Designing a Minibinder for a GNAT Acetyltransferase Domain

The target was an acetyltransferase (GNAT) domain-containing protein from Roseivirga pacifica.

Target sequence: MDVKKLMGLTTEQTEQVHQLWNAEFPSGLAHRDISAFQAFLAPLGNKTHYLLLDKTVILGWALTFDRDSERWFSILVNNKQHKKGLGKHLIETIKADNRSLNGWAVDHGNDIKSDGSPYSSPIGFYQKLGFDILSDVRLEKPGLSCVKIRWNSHHSLFGIQTHIIE

Starting binder, 70 residues: NEISEEDLDEEELELLEEIEDIIRQAKKNYQLFGGGSEEDEDYFYRAVEEFFKEEGYDMRIVRLAIRRVQ

Predicted structure:
């Protein structure tokens, strides 16, 4: 399953991503219609979209963009899929294109999705993929409590040593 | 072309409320995707105004909605 990179989405792709967003994120972040979702995307600078597709059906989406002189990202994967590495595949793909990735992650179990099921914290997923959890940097809004996560592509001298193949 | 809510007919008032809701939802999620300095907030409103302009909305009503949300 290949990841497709796009600078912009078609209307049909935007509709699918909007539905995925409302299904997989905490219900408090839902957009009531496609116009609200498009208005949310509009101010995000230097966007790159990443799609995991089965034919025309979007199984996963990631977005990278510029904010506050940093590279930021978000990622969603269809929960109905057998989750054998789709999120990892998206993360590895966006890592290849970026020196740094910043995001907010829910670090508790108190949020619910639109269908009433629990929103599971992705912290363990990001830690396994080499993200740092910046415990002192928090986003606190009514109905939203998140911790900043960050990944950097920089490698120590050890990284150089591991890629020397004779 | 500043207008007020009192200048609007019933259909225009419904559009005003729709646009305000769109902007409020977009702003909430925009704040999730990064820090929101005051200058960043000004940029947000300019970018959303351009979005509505490109989508062909009545910009008198869009600008009123932006003023009311701020």
């Amino acid at each position: 399953m290949d990841v497709k990179k796009l600078m912009g989405l078609t209307t049909e792709q935007t509709e699918q991503v909007h539905q995925l967003w409302n299904a997989e994120f905490p219900s408090g972040l839902a957009h009531r219609d496609i116009s609200a979702f498009q208005a949310f995307l509009a101010p995000l600078g230097n966007k790159t979209h990443y799609l995991l597709l089965d034919k025309t059906v979007i199984l996963g989406w990631a977005l990278t963009f510029d904010r506050d002189s940093e590279r930021w990202f978000s990622i969603l994967v269809n929960n109905k899929q057998h989750k054998k590495g789709l999120g990892k595949h998206l993360i590895e793909t966006i890592k290849a294109d970026n020196r740094s990735l910043n995001g907010w992650a829910v670090d508790h179990g108190n949020d619910i999705k639109s269908d009433g099921s629990p929103y599971s914290s992705p912290i363990g997923f990001y830690q396994k993929l080499g993200f740092d959890i910046l415990s002192d940097v928090r986003l606190e809004k009514p109905g939203l409590s998140c911790v900043k996560i960050r990944w950097n592509s920089h490698h120590s001298l050890f990284g150089i040593q591991t890629h020397i193949i004779e | 072309n500043e207008i007020s809510e009192e200048d609007l007919d019933e259909e225009e008032l419904e559009l005003l409320e729709e646009i305000e809701d769109i902007i409020r939802q977009a702003k909430k999620n925009y704040q999730l995707f990064g820090g929101g300095s005051e200058e960043d907030e000004d940029y947000f409103y300019r970018a959303v105004e351009e979005f509505f302009k490109e989508e062909g909305y009545d910009m008198r009503i869009v600008r009123l909605a932006i003023r009311r949300v701020q």

The site included a helical stretch with Ala36, Ala39 and Phe40, flanked by loops carrying Ala30 to Asp33 and Pro43 to Leu44. Nearby strands supplied Phe65, Arg67, Trp104, Leu139, Lys141 and Leu144. The binder faced this surface with two helices joined by a loop. All structures were predicted, and every binding outcome was computed from them, not measured.

Below, the target's residues are labelled as such, and all others belong to the binder. The starting design served as the first lead.

Trial 1. Four mutations were combined: Ala26 to Leu, Leu32 to Ile, Gly34 to Lys and Tyr43 to Ile. Ala26 had rested on target Ala39 and Phe40, Leu32 on target Leu29, Leu139 and Leu144, and Tyr43 on target Pro43, while Gly34 made little contact. The variant was predicted to bind far worse than the current lead and was dropped. No reliable complex emerged, so no single mutation could be blamed.

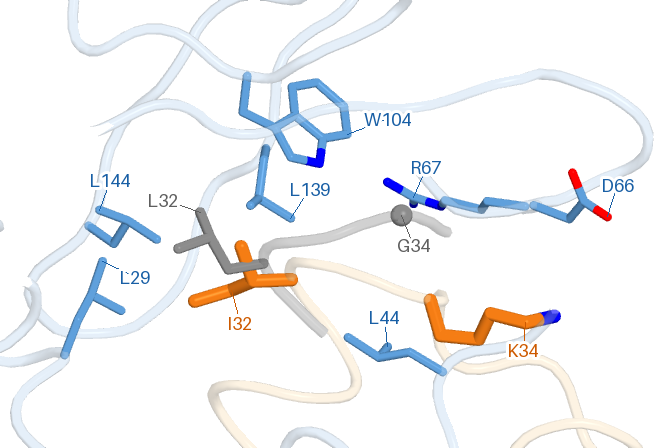
Leu32 to Ile and Gly34 to Lys near target Leu29, Arg67 and Leu139, with old side chains gray, new ones orange and target residues blue. These views use one predicted model apiece and draw its polar contacts as dashes; only those that persist from model to model count as bonds in the text.

Trial 2. Ala47, which lay against target Pro43 from the second helix, was changed to Val. The mutation was predicted to help, and the variant became the current lead. Val47 touched both Ala42 and Pro43 of the target. A slightly larger nonpolar side chain probably covered this patch better, although Tyr30 lost a hydrogen bond to target Arg67.

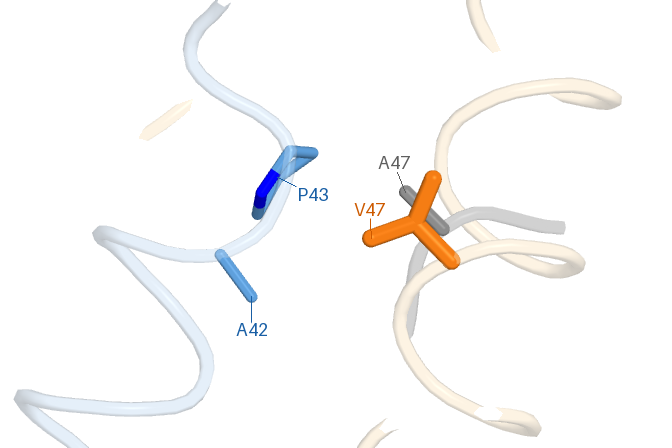
Ala47 to Val beside target Ala42 and Pro43.

Trial 3. Lys28, in the first helix, was changed to Tyr. The lysine had hydrogen-bonded to the backbone of target Gly28. Compared with the current lead, the mutation produced far looser predicted binding and was rejected. Tyr28 packed against target Leu29 and bonded to the backbone of target Pro142 instead. The rigid ring may have been a poor substitute for a flexible chain able to reach the original partner.

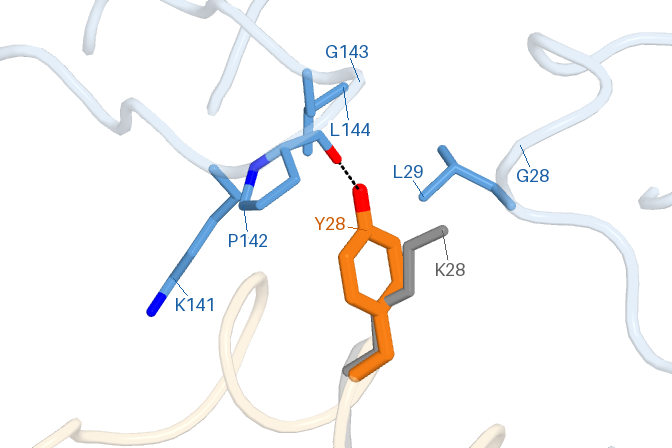
Lys28 to Tyr near target Gly28, Leu29 and Pro142.

Trial 4. Asn29, also in the first helix, was changed to Tyr. It had hydrogen-bonded to target His31 and the backbone of target Leu29, and touched target Phe40. With Tyr29, the binder was predicted to hold the target far less firmly, and the current lead stood. The tyrosine bonded to the backbone of target Leu29 and Ala30 but lost the bond to target His31. Neighbouring Gln25 and Lys28 also lost contacts, suggesting that the ring disturbed a close polar fit.

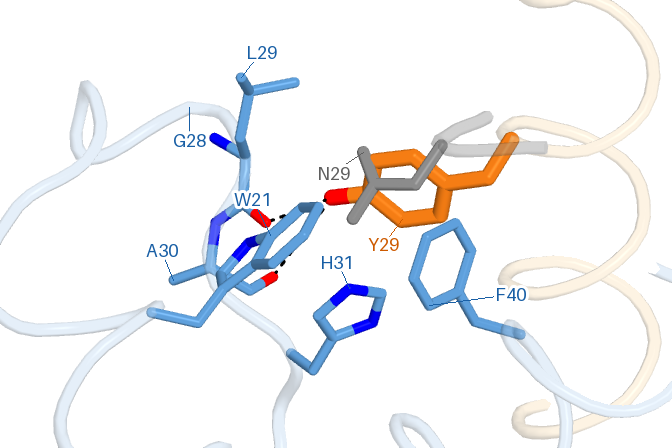
Asn29 to Tyr among target Leu29, Ala30, His31 and Phe40.

Trial 5. Gly34, at the end of the first helix, was changed to Glu. It had only grazed target Arg67 and Asp68. Binding was expected to weaken, and the mutation was not kept. Glu34 lay against target Leu44 and Arg67 without forming a salt bridge, while Tyr30 lost its contacts with that arginine. Glycine's small size and backbone freedom may have suited the turn out of the helix.

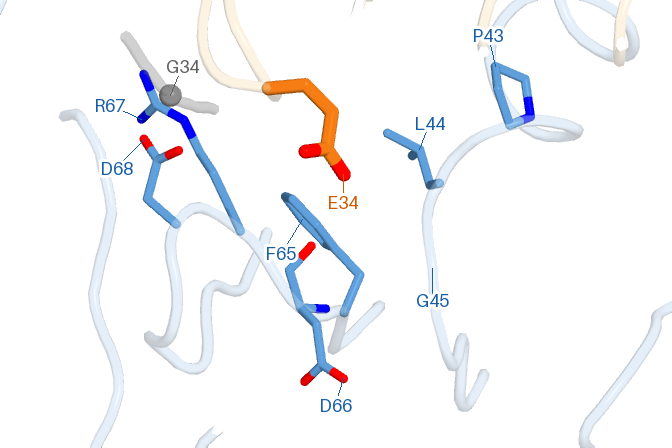
Gly34 to Glu near target Leu44, Arg67 and Asp68.

Trial 6. The mutations were Lys28 to Gln, Tyr30 to Phe and, in the loop, Gly35 to Leu and Gly36 to Glu. Lys28 had bonded to target Gly28, Tyr30 had touched target Pro43, Leu44 and Arg67, and the Gly35 backbone had bonded to target Asp68. Gly36 made little contact. In the model, the set strongly disfavored complex formation, and it was discarded. Gln28 kept its bond and Glu36 paired with target Lys141, but Phe30 and Asp40 both lost their hold on target Arg67. Replacing two glycines may have constrained the loop, though no mutation was tested alone.

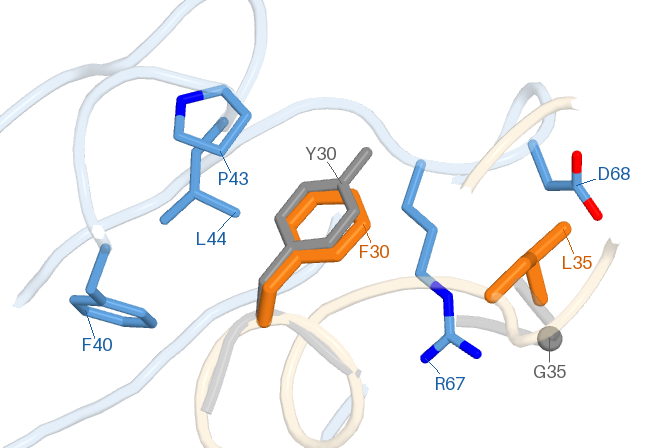
Tyr30 to Phe and Gly35 to Leu near target Pro43, Leu44, Arg67 and Asp68.

Trial 7. This trial combined Lys28 to Thr, Gly34 to Gln, Gly35 to His and Tyr43 to Phe. Lys28, Gly35 and Tyr43 had hydrogen-bonded to target Gly28, Asp68 and Pro43, respectively, and Gly34 had skimmed target Arg67. The variant was predicted to bind far worse than the current lead, which was retained. All three bonds disappeared. Gln34 and His35 made new ones to target Asp66 and Arg67, but these apparently could not offset the combined losses.

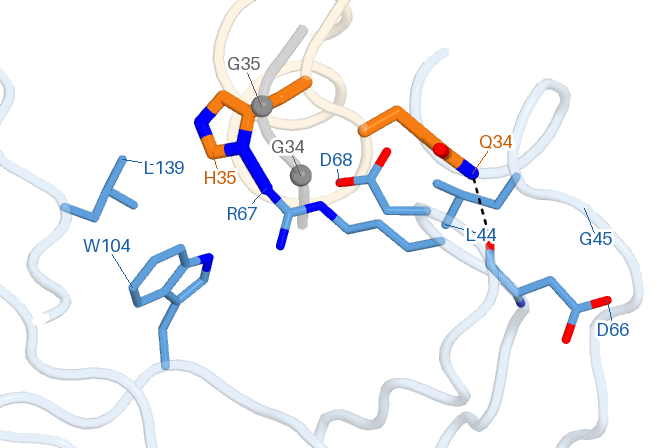
Gly34 to Gln and Gly35 to His beside target Asp66, Arg67 and Asp68.

Trial 8. The mutations were Glu18 to Leu, Tyr30 to Glu, Leu32 to Arg and Phe51 to Tyr. Glu18 had lain near target Arg32 and Asp33, Tyr30 and Leu32 had covered largely nonpolar patches, and Phe51 had touched target Ser35, Gln38 and Ala39. The set was predicted to hurt badly and was rejected. The binder could not be placed with confidence. Putting charges against target Leu44 and Leu139 was a plausible cause, but an unproven one.

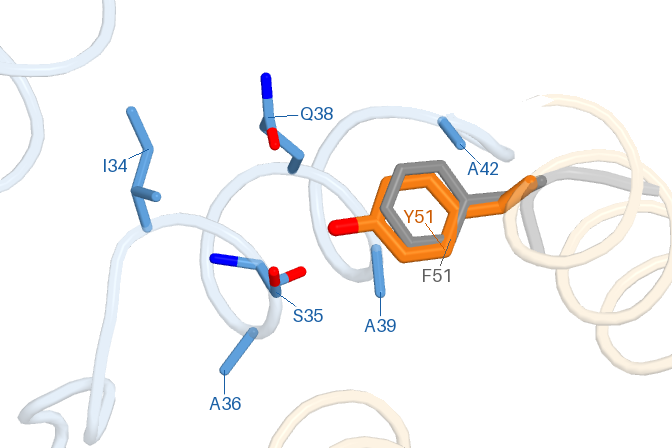
Phe51 to Tyr, laid onto the earlier design's pose, near target Ser35, Gln38 and Ala39.

Trial 9. Asp40, whose carboxylate formed a salt bridge from the second helix to target Arg67, was changed to Ser. This produced far looser predicted binding than the current lead and was not carried forward. Ser40 made no lasting contact, and Tyr30 also lost touch with the arginine. A short, neutral side chain presumably could not hold that basic residue in place.

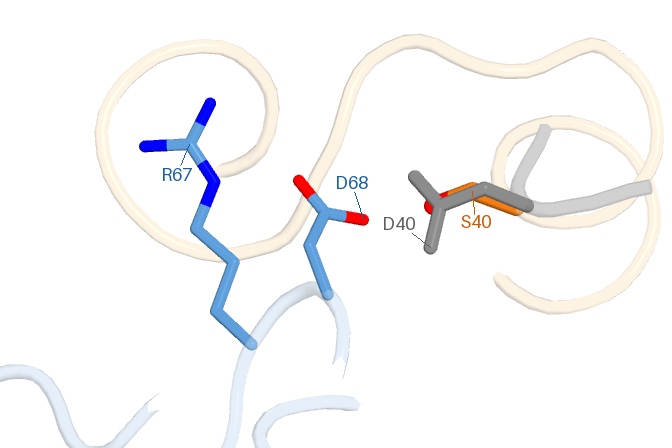
Asp40 to Ser near target Arg67 and Asp68.

Trial 10. Phe33, near the end of the first helix, was changed to Leu. Its ring had packed against target Phe40, Phe65 and Trp72, and its backbone had bonded to target Arg67. With Leu33, the modelled binder held the target less firmly, so Phe33 stayed. Leucine still reached both phenylalanines but lost the other two contacts. It probably filled this aromatic pocket less completely.

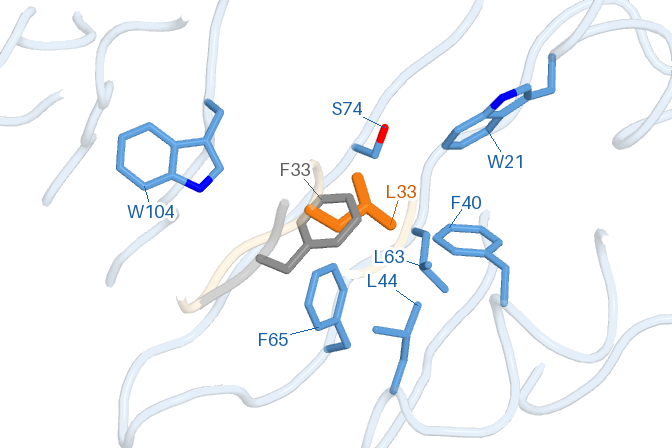
Phe33 to Leu among target Trp21, Phe40 and Phe65.

Trial 11. Gln25, in the first helix, was changed to Asn. It had lain against target Arg32 and hydrogen-bonded to that residue's backbone. Binding was expected to strengthen greatly, and the variant became the current lead. Asn25 bonded to the backbone of both target Ala30 and Arg32, and packed against target His31 and Ala36. Shortening the side chain by one carbon apparently positioned the amide to bridge the loop, outweighing the loss of a salt bridge between Asp21 and target Arg32.

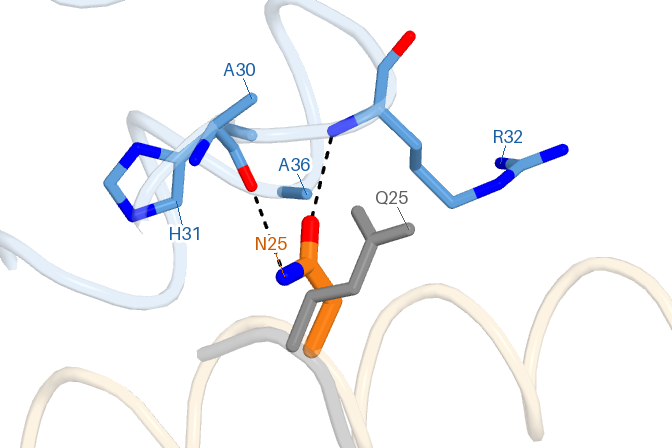
Gln25 to Asn against target Ala30, His31, Arg32 and Ala36.

Trial 12. Lys28 to Tyr was tried again, now alongside Asn25. The lysine still bonded to the backbone of target Gly28. Relative to the current lead, the mutation was predicted to disfavor complex formation and was dropped. Tyr28 again bonded to target Pro142, this time resting on target Lys141. The penalty was smaller than before, but the exchange of partners again appeared unfavorable.

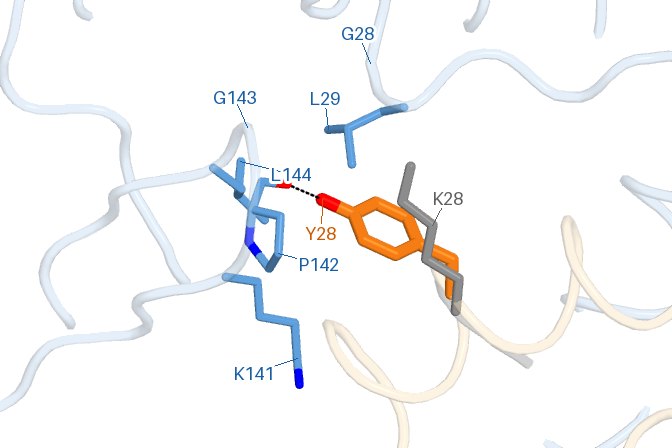
Lys28 to Tyr near target Gly28, Lys141 and Pro142.

Trial 13. The mutations were Asp21 to Ala, Gln31 to Glu, Leu32 to Ile and Tyr43 to His. Asp21 had touched target Arg32, and Gln31 had only brushed target Arg67. Leu32 had packed against target Leu139 and Leu144, and Tyr43 had both touched and bonded to target Pro43. The variant was predicted to bind better and became the current lead with all four mutations. Ala21 and His43 preserved their predecessors' contacts. Glu31 formed a salt bridge with target Lys141, while Ile32 added packing against that lysine and a backbone bond to target Arg67. These additions may have driven the gain, but none was isolated.

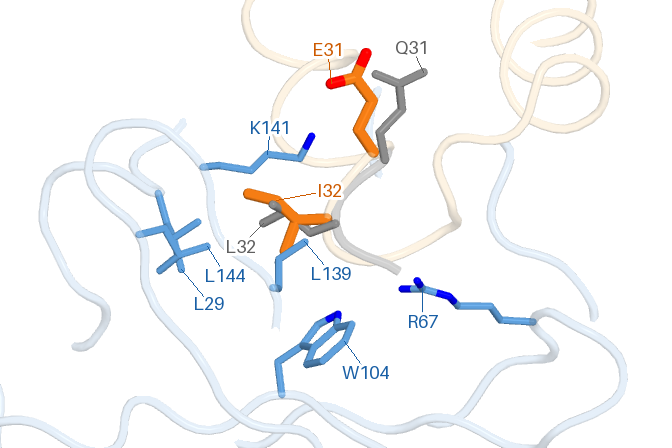
Leu32 to Ile and Gln31 to Glu near target Arg67, Leu139, Lys141 and Leu144.

Trial 14. Glu18, in the first helix and close to the like charge of target Asp33, was changed to Phe. The mutation made essentially no predicted difference, and the current lead was kept. Phe18 scarcely reached target Arg32 and Asp33. At this edge of the interface, the repulsion had probably cost little, and the ring found little to cover.

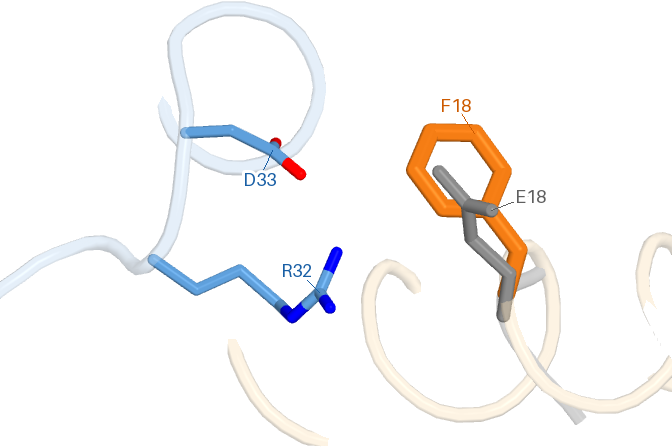
Glu18 to Phe near target Arg32 and Asp33.

Trial 15. This trial combined Lys28 to Asp, Phe33 to Lys, Asp40 to Thr and Phe44 to Arg. Lys28 had bonded to target Gly28, Phe33 had filled the aromatic pocket, Asp40 had lain near target Asp68, and Phe44 had rested on target Pro43. The set produced far looser predicted binding and was discarded. No dependable pose was found. Burying a lysine among aromatic rings would be costly, although the other mutations may have contributed.

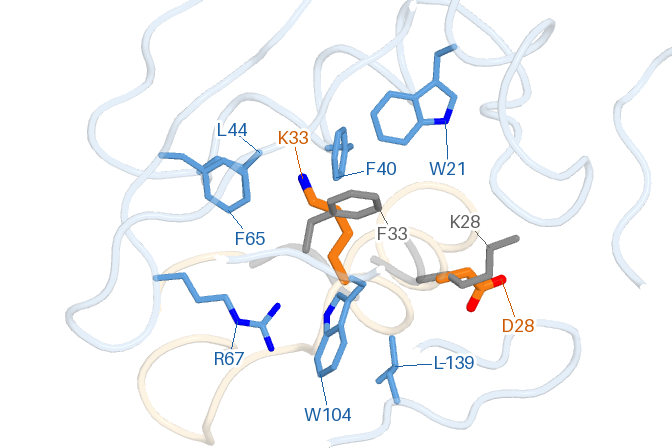
Phe33 to Lys and Lys28 to Asp, laid onto the earlier design's pose, near target Trp21, Phe40 and Phe65.

Trial 16. Ala26, whose methyl group met target Ala39 and Phe40, was changed to Leu on its own. The binder was predicted to hold the target far less firmly, and the mutation was rejected. Again no reliable complex emerged. The two helices probably approached too closely here to accommodate leucine comfortably, which could also account for trial 1.

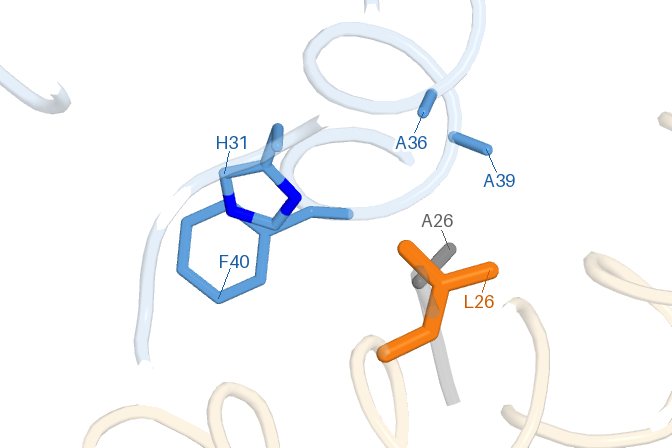
Ala26 to Leu facing target Ala39 and Phe40.

Trial 17. The mutations were Ile22 to Leu, Asn25 to His, Ala26 to Leu and Val48 to Ile. Ile22 had touched target Arg32, Ser35 and Ala36, and Asn25 had bridged target Ala30 and Arg32. Ala26 had met target Ala39 and Phe40, while Val48 barely reached the target. Binding was expected to weaken greatly, and the current lead stood. Leu26 kept both neighbours and Ile48 reached target Ala39, but Leu22 retained only target Ala36, and His25 lost the bond to target Arg32. The added bulk may have displaced the first helix, though the individual effects were not separable.

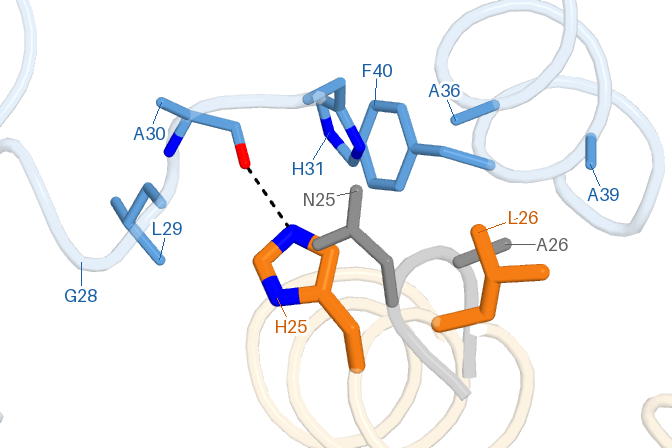
Asn25 to His and Ala26 to Leu near target Ala30, His31, Ala39 and Phe40.

The best design overall came from trial 13. It carried Asp21 to Ala, Gln25 to Asn, Gln31 to Glu, Leu32 to Ile, Tyr43 to His and Ala47 to Val. Its interface was modelled with confidence, and it was predicted to bind far better than the starting design.

Final sequence: NEISEEDLDEEELELLEEIEAIIRNAKKNYEIFGGGSEEDEDHFYRVVEEFFKEEGYDMRIVRLAIRRVQ

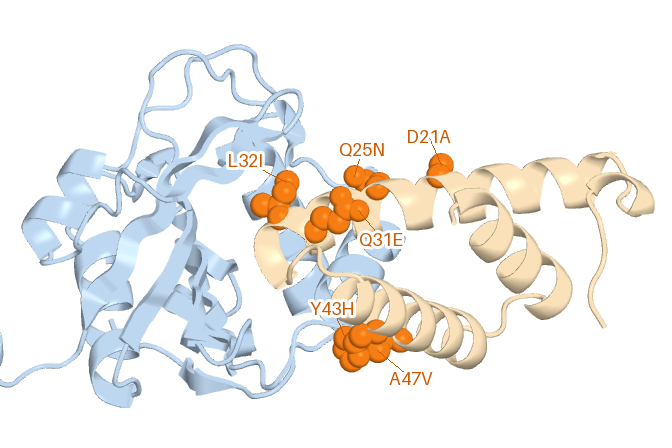
The final complex, with the target pale blue, the binder pale orange and side chains that differ from the start as orange spheres.

For this target, the predictions favored a closely fitting first helix. Short amides at binder positions 25 and 29 hydrogen-bonded to the target loop from Leu29 to Arg32, with Lys28 reaching target Gly28. Position 26 favored a small alanine against target Ala39 and Phe40, and position 33 an aromatic ring against target Phe40 and Phe65. A branched nonpolar residue at 32 covered target Leu139 and Leu144, while Glu31 paired with target Lys141, although these last two positions were improved only as part of a group.

On the second helix, the predictions favored valine at 47, which joined Tyr30, His43 and Phe44 around target Pro43. Aspartate was preferred to serine at 40, though its salt bridge to target Arg67 was absent from the final model. Position 18 appeared tolerant. The changes to avoid were added bulk at 26, tyrosine at 28 or 29, a smaller side chain at 33 and glutamate in place of Gly34. Combinations that replaced the loop glycines or put charges on the nonpolar contacts were also disfavored.